The binding site on this HNH endonuclease from Eggerthellaceae poses a mixed problem. Acidic side chains invite a basic binder, but arginines sit among them and repel one, and between the charges lie small greasy patches that reward a close nonpolar fit. The binder is an 80-residue helical minibinder, rich in lysine and arginine, so its charge suits the acids better than the arginines. Both the structures and the effects described here are computed by a prediction model, not measured, and real binding may turn out differently.

Target sequence: MLRSCPACGRIHDSRIKCRRKQYAPRESRASKYRSTGDWQRTRNEVRDLDLNMCVVCRSLGDVTTDGLGVHHIVPLEEDFDLRNDLGNCITLCSMHHEEAERGDISRSALRDLIERYRTRE

Starting binder sequence: NQDEKDEKELERMVRIFRKATKLLSEKLIEKKLKPSLKKIRRMEKKYGNKRLARRFIRRFRRIMKKKGMLKEFKRIKREV

Backbone model:
């Protein structure tokens, strides 16, 4: 039976022992980071830069302040060094956050929104 | 303590709203004001600090008055 492996995230037969369980540090590193003060400070700064609103909704002429998260444009799993980079983080409502994670909103589109809407302080 | 945390969050909200009034159209300022006042009311209800809530509602009123939007503030406050 093929399932997403809880240890490595790849789809393979659940009856087969996953050798990649030994690489759990990547998912653990992202999880540990999100509980740090660095993340708290970064998230709060990004929220402030984005006026505590979903930036995609703002571009459409709407204000959405509920269900906000901060999305890493380049995911932590892909490039951990960008974890605190304000230019890699954007405030999105839950709907647009899910769309961004699926790739339905491109990374270049999200970067363009940051450039368009943030004040340089 | 909880009063200190509430005040810090309310100060942040005012700072962001003041920036918003410089950057957003009046339509978007109105759309942002209502959730801000609702949050002040929720914090008052959850933590019981009526004096703090009244103080910060007055600060939002002052910002809107200076922007020439006092009528809109009064209307939106009644809705909250």
């Amino acid at each position: 039976m093929l399932r997403s492996c809880p240890a490595c995230g790849r789809i393979h037969d659940s009856r087969i022992k996953c050798r990649r369980k030994q690489y759990a540090p990547r998912e653990s590193r992202a999880s540990k980071y999100r509980s740090t003060g660095d993340w708290q400070r970064t998230r709060n700064e990004v929220r402030d830069l984005d006026l505590n609103m979903c930036v995609v909704c703002r571009s459409l002429g709407d204000v959405t302040t509920d269900g906000l998260g901060v999305h890493h444009i380049v995911p932590l799993e892909e490039d951990f060094d960008l974890r605190n980079d304000l230019g890699n983080c954007i405030t999105l409502c839950s709907m647009h956050h899910e769309e961004a994670e699926r790739g339905d909103i491109s990374r270049s589109a999200l970067r363009d929104l940051i450039e368009r809407y943030r004040t340089r302080e | 303590n909880q009063d200190e945390k509430d005040e810090k969050e309310l100060e942040r909200m005012v700072r962001i709203f003041r920036k918003a009034t410089k950057l957003l159209s009046e339509k978007l300022i109105e759309k942002k004001l209502k959730p801000s006042l609702k949050k002040i009311r929720r914090m008052e209800k959850k933590y019981g600090n009526k004096r703090l809530a009244r103080r910060f509602i007055r600060r939002f009123r002052r910002i809107m008055k200076k922007k020439g939007m006092l009528k809109e503030f009064k209307r939106i406050k009644r809705e909250v």

On the target, the site runs from the end of a helix (Arg47, Asp48, Leu49) into a loop (Leu51, Asn52, Met53), then past Arg58 to a second loop holding Gly61, Asp62, Val63, Thr65 and Asp66. The starting binder meets it with two helices. On helix 1, Arg12 and Arg15 form salt bridges with the target's Asp48, Ile16 packs against Asp48, Leu51 and Asn52, and Lys19 packs on Leu51. Leu24, in the turn that follows, covers Met53 and Arg58. On helix 2, Leu28 sits on Gly61, Asp62 and Val63. Lys31 pairs with Asp62, hydrogen-bonds to the backbone of Gly61 and packs on Val63, while Lys32 hydrogen-bonds to the backbone of Leu51 and packs on Met53. This design is the first reference.

The first mutant carries Arg12Met, on helix 1. It ranks far worse, and the starting design stays the reference. Arg12 has a salt bridge with the target's Asp48 but also lies close to Arg47, a like charge. Methionine removes that repulsion and the salt bridge together. The model finds no pose for the mutant that it trusts, so no new contacts can be read. A likely reason is that methionine has no polar group to offer Asp48.

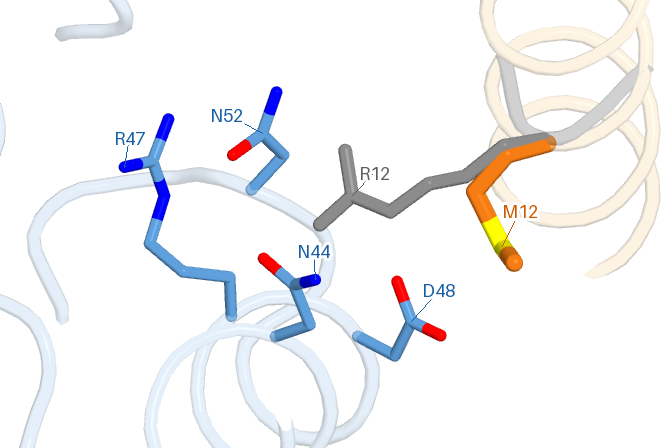
Arg12Met on the binder, with the old side chain in gray, the new one in orange and the target's Asn44, Arg47, Asp48 and Asn52 in blue, the mutant being laid onto the earlier design's pose. Throughout, dashed lines are the polar contacts of just the one model drawn; the description keeps to bonds found in a majority of the models.

At the same position, the next mutant has Arg12Tyr. It ranks far better and becomes the reference. Tyr12 gives up the salt bridge but hydrogen-bonds to the target's Asp48 and packs on Asn52. Nearby, Lys19 gains a hydrogen bond to the backbone of Asp48 and Leu24 reaches Leu51, while Ile16 lets go of Asn52. Tyrosine probably suits this spot because it is polar enough for Asp48 yet brings no positive charge near Arg47.

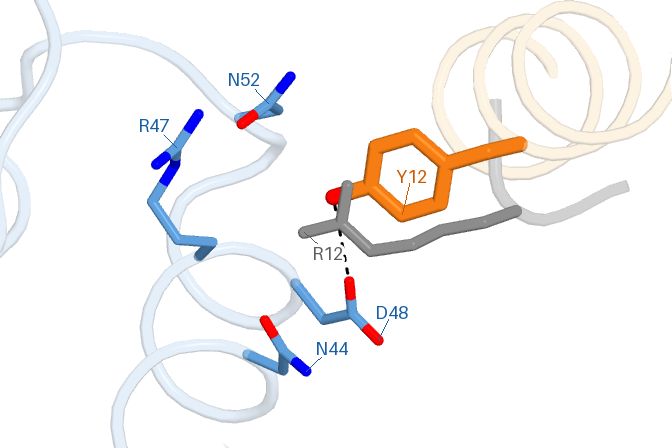
Arg12Tyr on the binder, near the target's Asn44, Arg47, Asp48 and Asn52.

Leu23Gln changes a residue near the end of helix 1, where Leu23 packs on the target's Leu51. The mutant ranks far worse than the reference, which keeps its leucine. The prediction does not settle on a reliable placement, so what Gln23 would touch is unknown. One possible reason is that a polar side chain is a poorer partner for Leu51 than a nonpolar one.

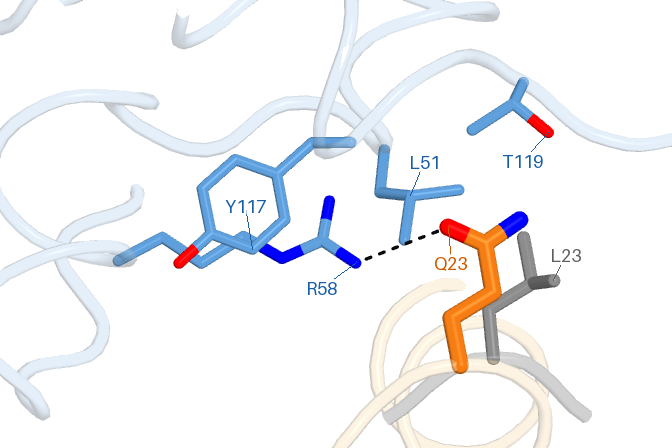
Leu23Gln on the binder, near the target's Leu51, Arg58, Tyr117 and Thr119.

Lys77Leu lies far along the chain, on helix 4. This mutation is predicted to impair binding strongly, and the reference stands. Neither Lys77 nor Leu77 holds a steady contact with the target, yet the predicted pose shifts as a whole. The contacts do not explain the result; all they show is that a change outside the interface can still disturb the prediction.

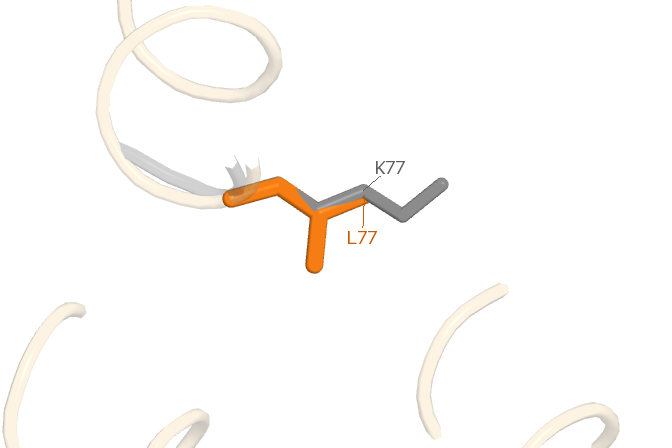
Lys77Leu on the binder, with the old binder laid onto the new pose and no target residue close enough to be drawn.

On helix 2, Leu28Trp replaces the leucine that sits on the target's Gly61, Asp62 and Val63. The mutant ranks far worse, and the reference is unchanged. The model offers no dependable pose, so the fate of those three contacts cannot be told. Tryptophan is also nonpolar but much larger, and its bulk may be more than this spot can take.

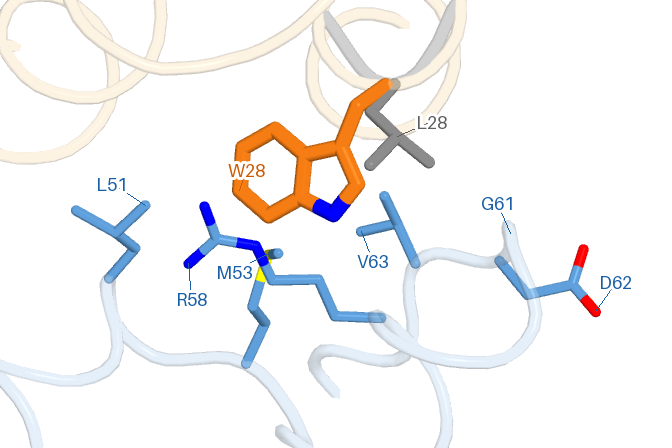
Leu28Trp on the binder, near the target's Leu51, Met53, Arg58, Gly61, Asp62 and Val63, with the mutant laid onto the earlier design's pose.

Pro35Val falls further along helix 2, where Pro35 only grazes the target's Thr65. It ranks better and is carried forward as the new reference. Val35 packs on Thr65, although Leu28 loses its contact with Val63 at the same time. The new contact may help, but so may the loss of proline, which fits poorly within a helix; this mutation alone cannot separate the two.

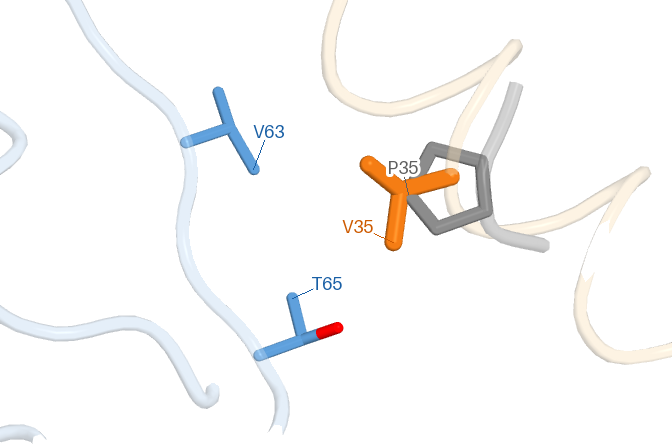
Pro35Val on the binder, near the target's Val63 and Thr65.

Lys31Arg keeps the positive charge at a busy position on helix 2. The mutant ranks worse, so lysine stays in the reference. Lys31 forms a salt bridge with the target's Asp62, packs on Val63 and hydrogen-bonds to the backbone of Gly61. Arg31 retains the first two and loses the third. The missing hydrogen bond is the plainest candidate for the drop, since the charge is the same.

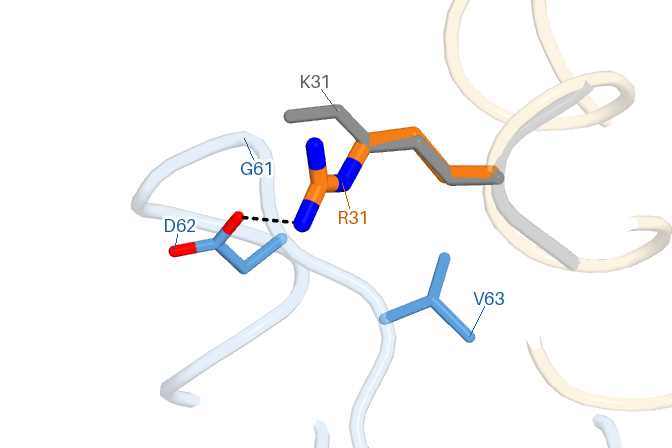
Lys31Arg on the binder, near the target's Gly61, Asp62 and Val63.

Leu28Tyr returns to the leucine on helix 2, which in the current reference packs on the target's Gly61 and Asp62. This mutation is predicted to be very harmful, and the reference keeps Leu28. Once again the placement is too uncertain to yield contacts. Like tryptophan, tyrosine is a large aromatic side chain, so excess size is a reasonable suspicion, though not something the model shows directly.

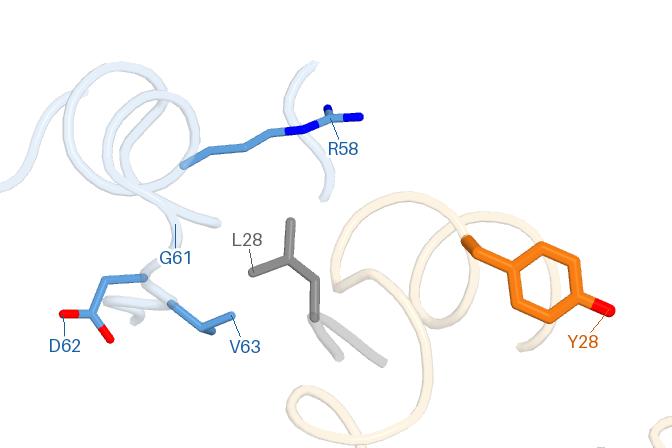
Leu28Tyr on the binder, near the target's Arg58, Gly61, Asp62 and Val63, with the mutant laid onto the earlier design's pose.

Leu23Gln is tried again, now in a reference that carries Val35 in place of Pro35. This time it ranks better, and Gln23 enters the reference. The new side chain packs on the target's Leu51, just as Leu23 does, so the contacts give no reason for the gain. Nor do they say why the same mutation fares so differently in the two backgrounds. The only sequence difference between those backgrounds is at position 35, so the effect of Gln23 either depends on that residue or is hard for the model to predict steadily.

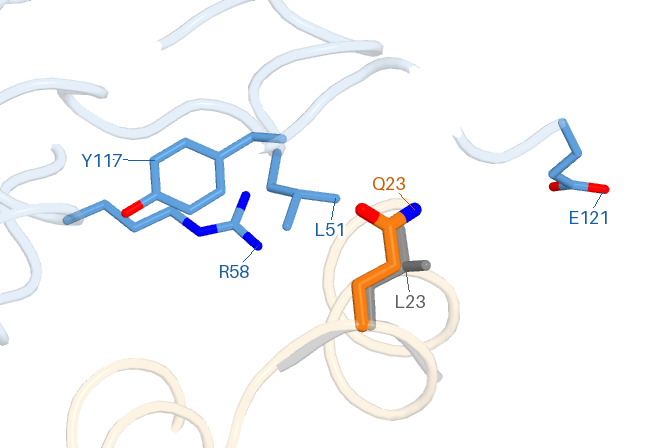
Leu23Gln on the binder carrying Val35, near the target's Leu51, Arg58, Tyr117 and Glu121.

Lys19Glu reverses the charge in the middle of helix 1. The mutant ranks worse, and Lys19 remains. In the reference, Lys19 hydrogen-bonds to the backbone of the target's Asp48 and packs on Leu51; Glu19 keeps only the packing. Besides losing that hydrogen bond, glutamate brings a negative charge towards an aspartate, which probably counts against it.

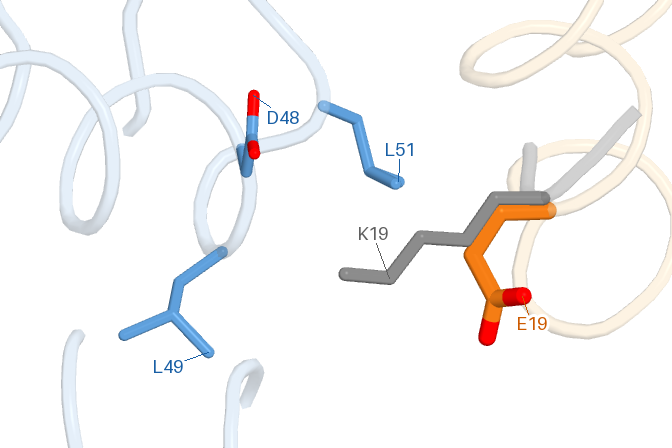
Lys19Glu on the binder, near the target's Asp48, Leu49 and Leu51.

Val35Phe puts an aromatic ring where Val35 packs on the target's Thr65. It ranks worse than the reference, so valine is kept. Phe35 packs on Val63 instead of Thr65, and Leu28 regains its own contact with Val63. More contact with that valine is evidently not enough to improve the prediction. The larger ring may simply fit less well here.

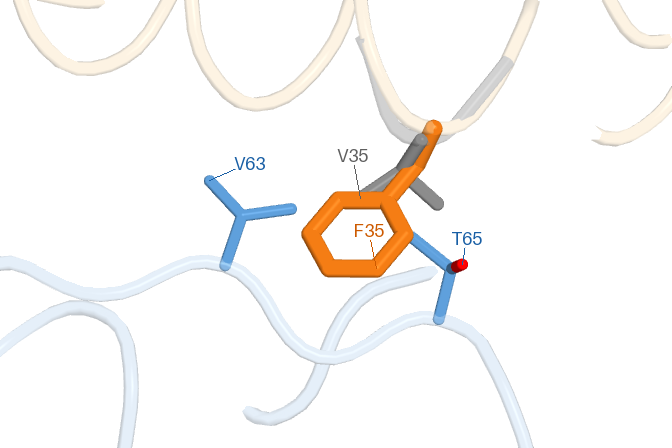
Val35Phe on the binder, near the target's Val63 and Thr65.

Leu28Gln tests a side chain at position 28 that is close to leucine in size but polar. The mutant ranks far worse, and the reference holds. Here the model does give contacts: Gln28 packs on the target's Gly61 and Val63 and hydrogen-bonds to the backbone of Arg58, but it loses Asp62. An added hydrogen bond does not rescue the design, which suggests that this position wants a nonpolar side chain as well as one of modest size.

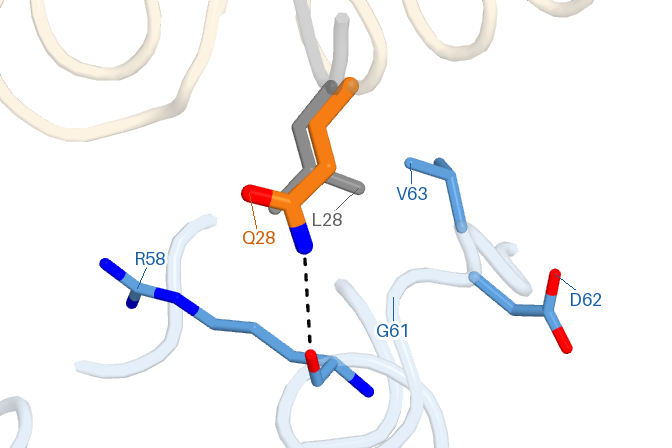
Leu28Gln on the binder, near the target's Arg58, Gly61, Asp62 and Val63.

With Val35Ser, a small polar side chain takes the place of valine. It ranks about the same as the reference, which is left as it is. Val35 packs on the target's Thr65, whereas Ser35 hydrogen-bonds to it. The two kinds of contact seem to be worth about the same to the model, or else neither matters much.

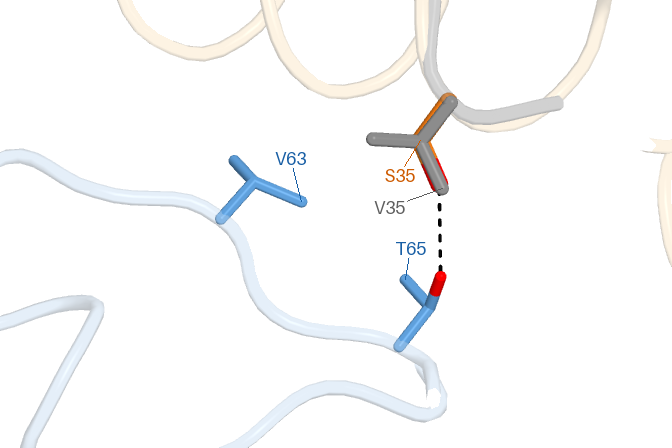
Val35Ser on the binder, near the target's Val63 and Thr65.

Gln23Met brings a nonpolar side chain back to position 23. This mutant ranks worse, and Gln23 stays. Both side chains pack on the target's Leu51, so the listed contacts do not account for the difference. Glutamine's polarity may be an advantage in this background, but no specific polar contact with the target supports the idea.

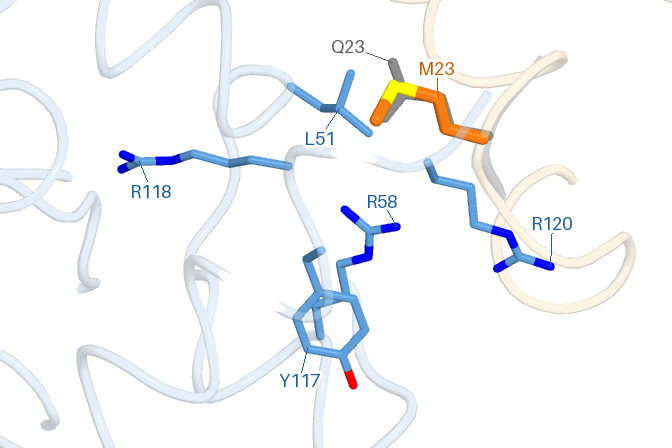
Gln23Met on the binder, near the target's Leu51, Arg58, Tyr117, Arg118 and Arg120.

Val35Ala trims the side chain at position 35 almost to nothing. The mutation is predicted to be harmless: the mutant ranks level with the reference, and Val35 is retained. Ala35 scarcely meets the target's Thr65, yet nothing is lost overall. The packing of Val35 on Thr65 therefore seems to add little, and it becomes more plausible that the earlier gain at this position came largely from removing proline.

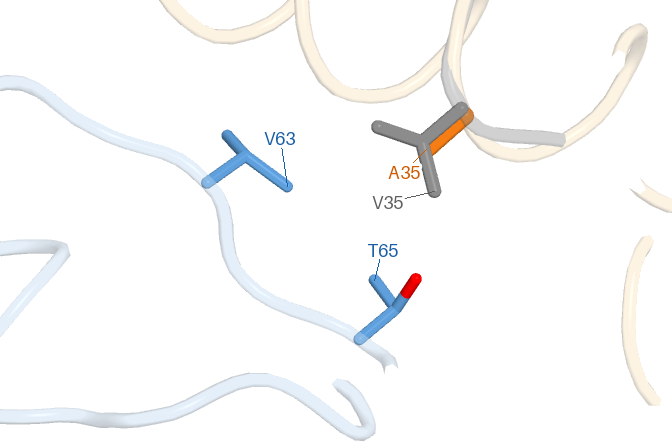
Val35Ala on the binder, near the target's Val63 and Thr65.

Ile16Tyr alters the core of helix 1, where Ile16 packs on the target's Asp48 and Leu51. It ranks far worse, and isoleucine remains in the reference. With no trustworthy pose, there is no telling which contacts survive. A bulky aromatic ring in place of a compact nonpolar side chain is the likeliest source of trouble.

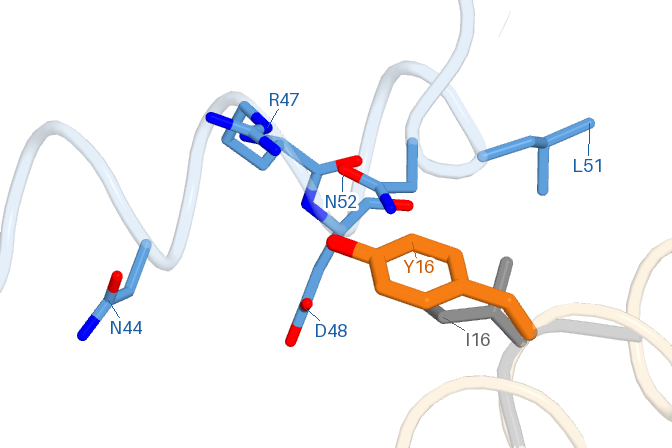
Ile16Tyr on the binder, near the target's Asn44, Arg47, Asp48, Leu51 and Asn52, with the mutant laid onto the earlier design's pose.

Ala20Arg replaces a small residue on helix 1 that just brushes the target's Leu51. The mutant is predicted to bind far less well than the reference, which keeps Ala20. The model cannot place it with confidence. Arginine is long and charged where alanine is tiny, so there may be no room for it so close to the target.

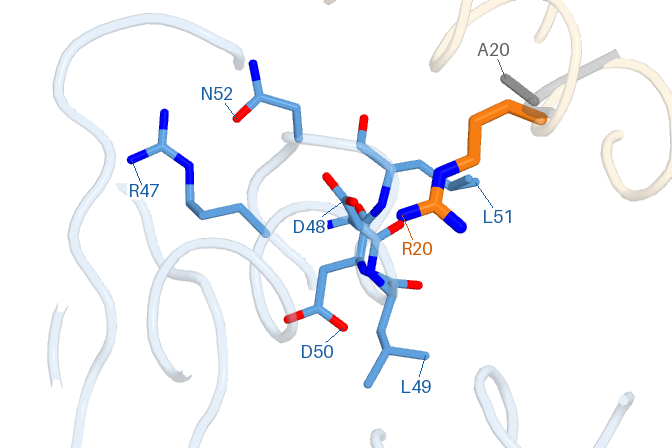
Ala20Arg on the binder, near the target's Arg47, Asp48, Leu49, Asp50, Leu51 and Asn52, with the mutant laid onto the earlier design's pose.

Lys19Leu takes the charge off position 19 without reversing it. It ranks far worse, and the reference keeps its lysine. Lys19 both hydrogen-bonds to the backbone of the target's Asp48 and packs on Leu51. Leucine could in principle still pack, but it cannot make that hydrogen bond, which may be why it fails; the pose is too uncertain to show more.

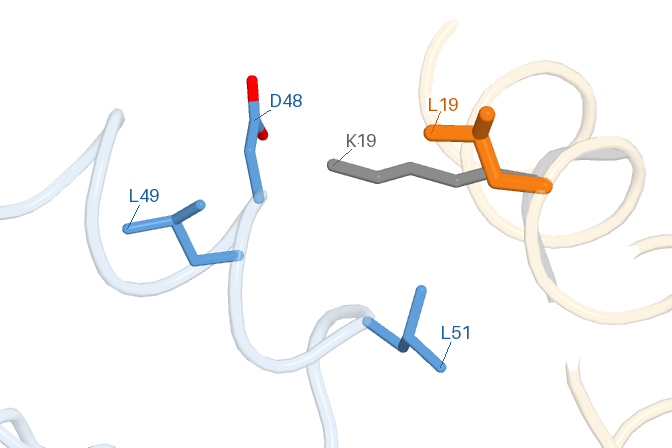
Lys19Leu on the binder, near the target's Asp48, Leu49 and Leu51, with the mutant laid onto the earlier design's pose.

The best design overall is therefore the reference that carries Arg12Tyr/Pro35Val/Leu23Gln. It ranks far better than the starting design, and its interface is predicted with confidence.

Final binder sequence: NQDEKDEKELEYMVRIFRKATKQLSEKLIEKKLKVSLKKIRRMEKKYGNKRLARRFIRRFRRIMKKKGMLKEFKRIKREV

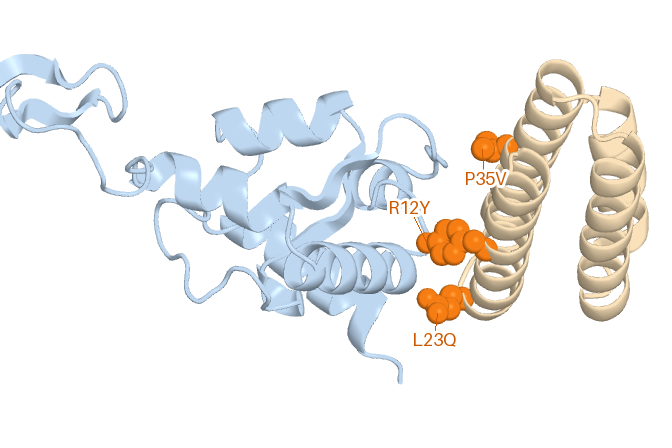
The whole final complex, with the target in pale blue, the binder in pale orange and the side chains that differ from the starting design shown as orange spheres.

What this target wants from a binder, as far as the predictions go, is a first helix that satisfies Asp48 and covers Leu51. At position 12 they favor tyrosine, which hydrogen-bonds to Asp48 without adding a positive charge beside Arg47; methionine avoids that charge too but does far worse, so removing the repulsion is not enough. Arg15 keeps a salt bridge with Asp48 in the final design, though no mutation tests it. Position 16 favors compact isoleucine over tyrosine, position 19 favors lysine over glutamate or leucine, and position 20 favors small alanine over arginine.

The second helix has to meet the loop around Gly61 and Asp62. Position 28 is the strictest: leucine is favored, while tryptophan, tyrosine and glutamine all rank far worse, which points to a nonpolar side chain of modest size. Position 31 favors lysine, which serves both Asp62 and the backbone of Gly61, and arginine is a weaker substitute. Lys32, which hydrogen-bonds to the backbone of Leu51, and Arg42, which forms a salt bridge with Asp66, belong to the final interface but are untested.

Two positions call for more caution. At 35, valine, serine and alanine rank about equally and phenylalanine ranks worse, so a small side chain other than proline seems sufficient. At 23, glutamine is favored only once valine is at position 35, and the contacts do not say why. The predictions advise against large aromatic side chains at 16 and 28, against losing the lysine at 19, and against assuming that a residue far from the target, such as Lys77, can be changed freely.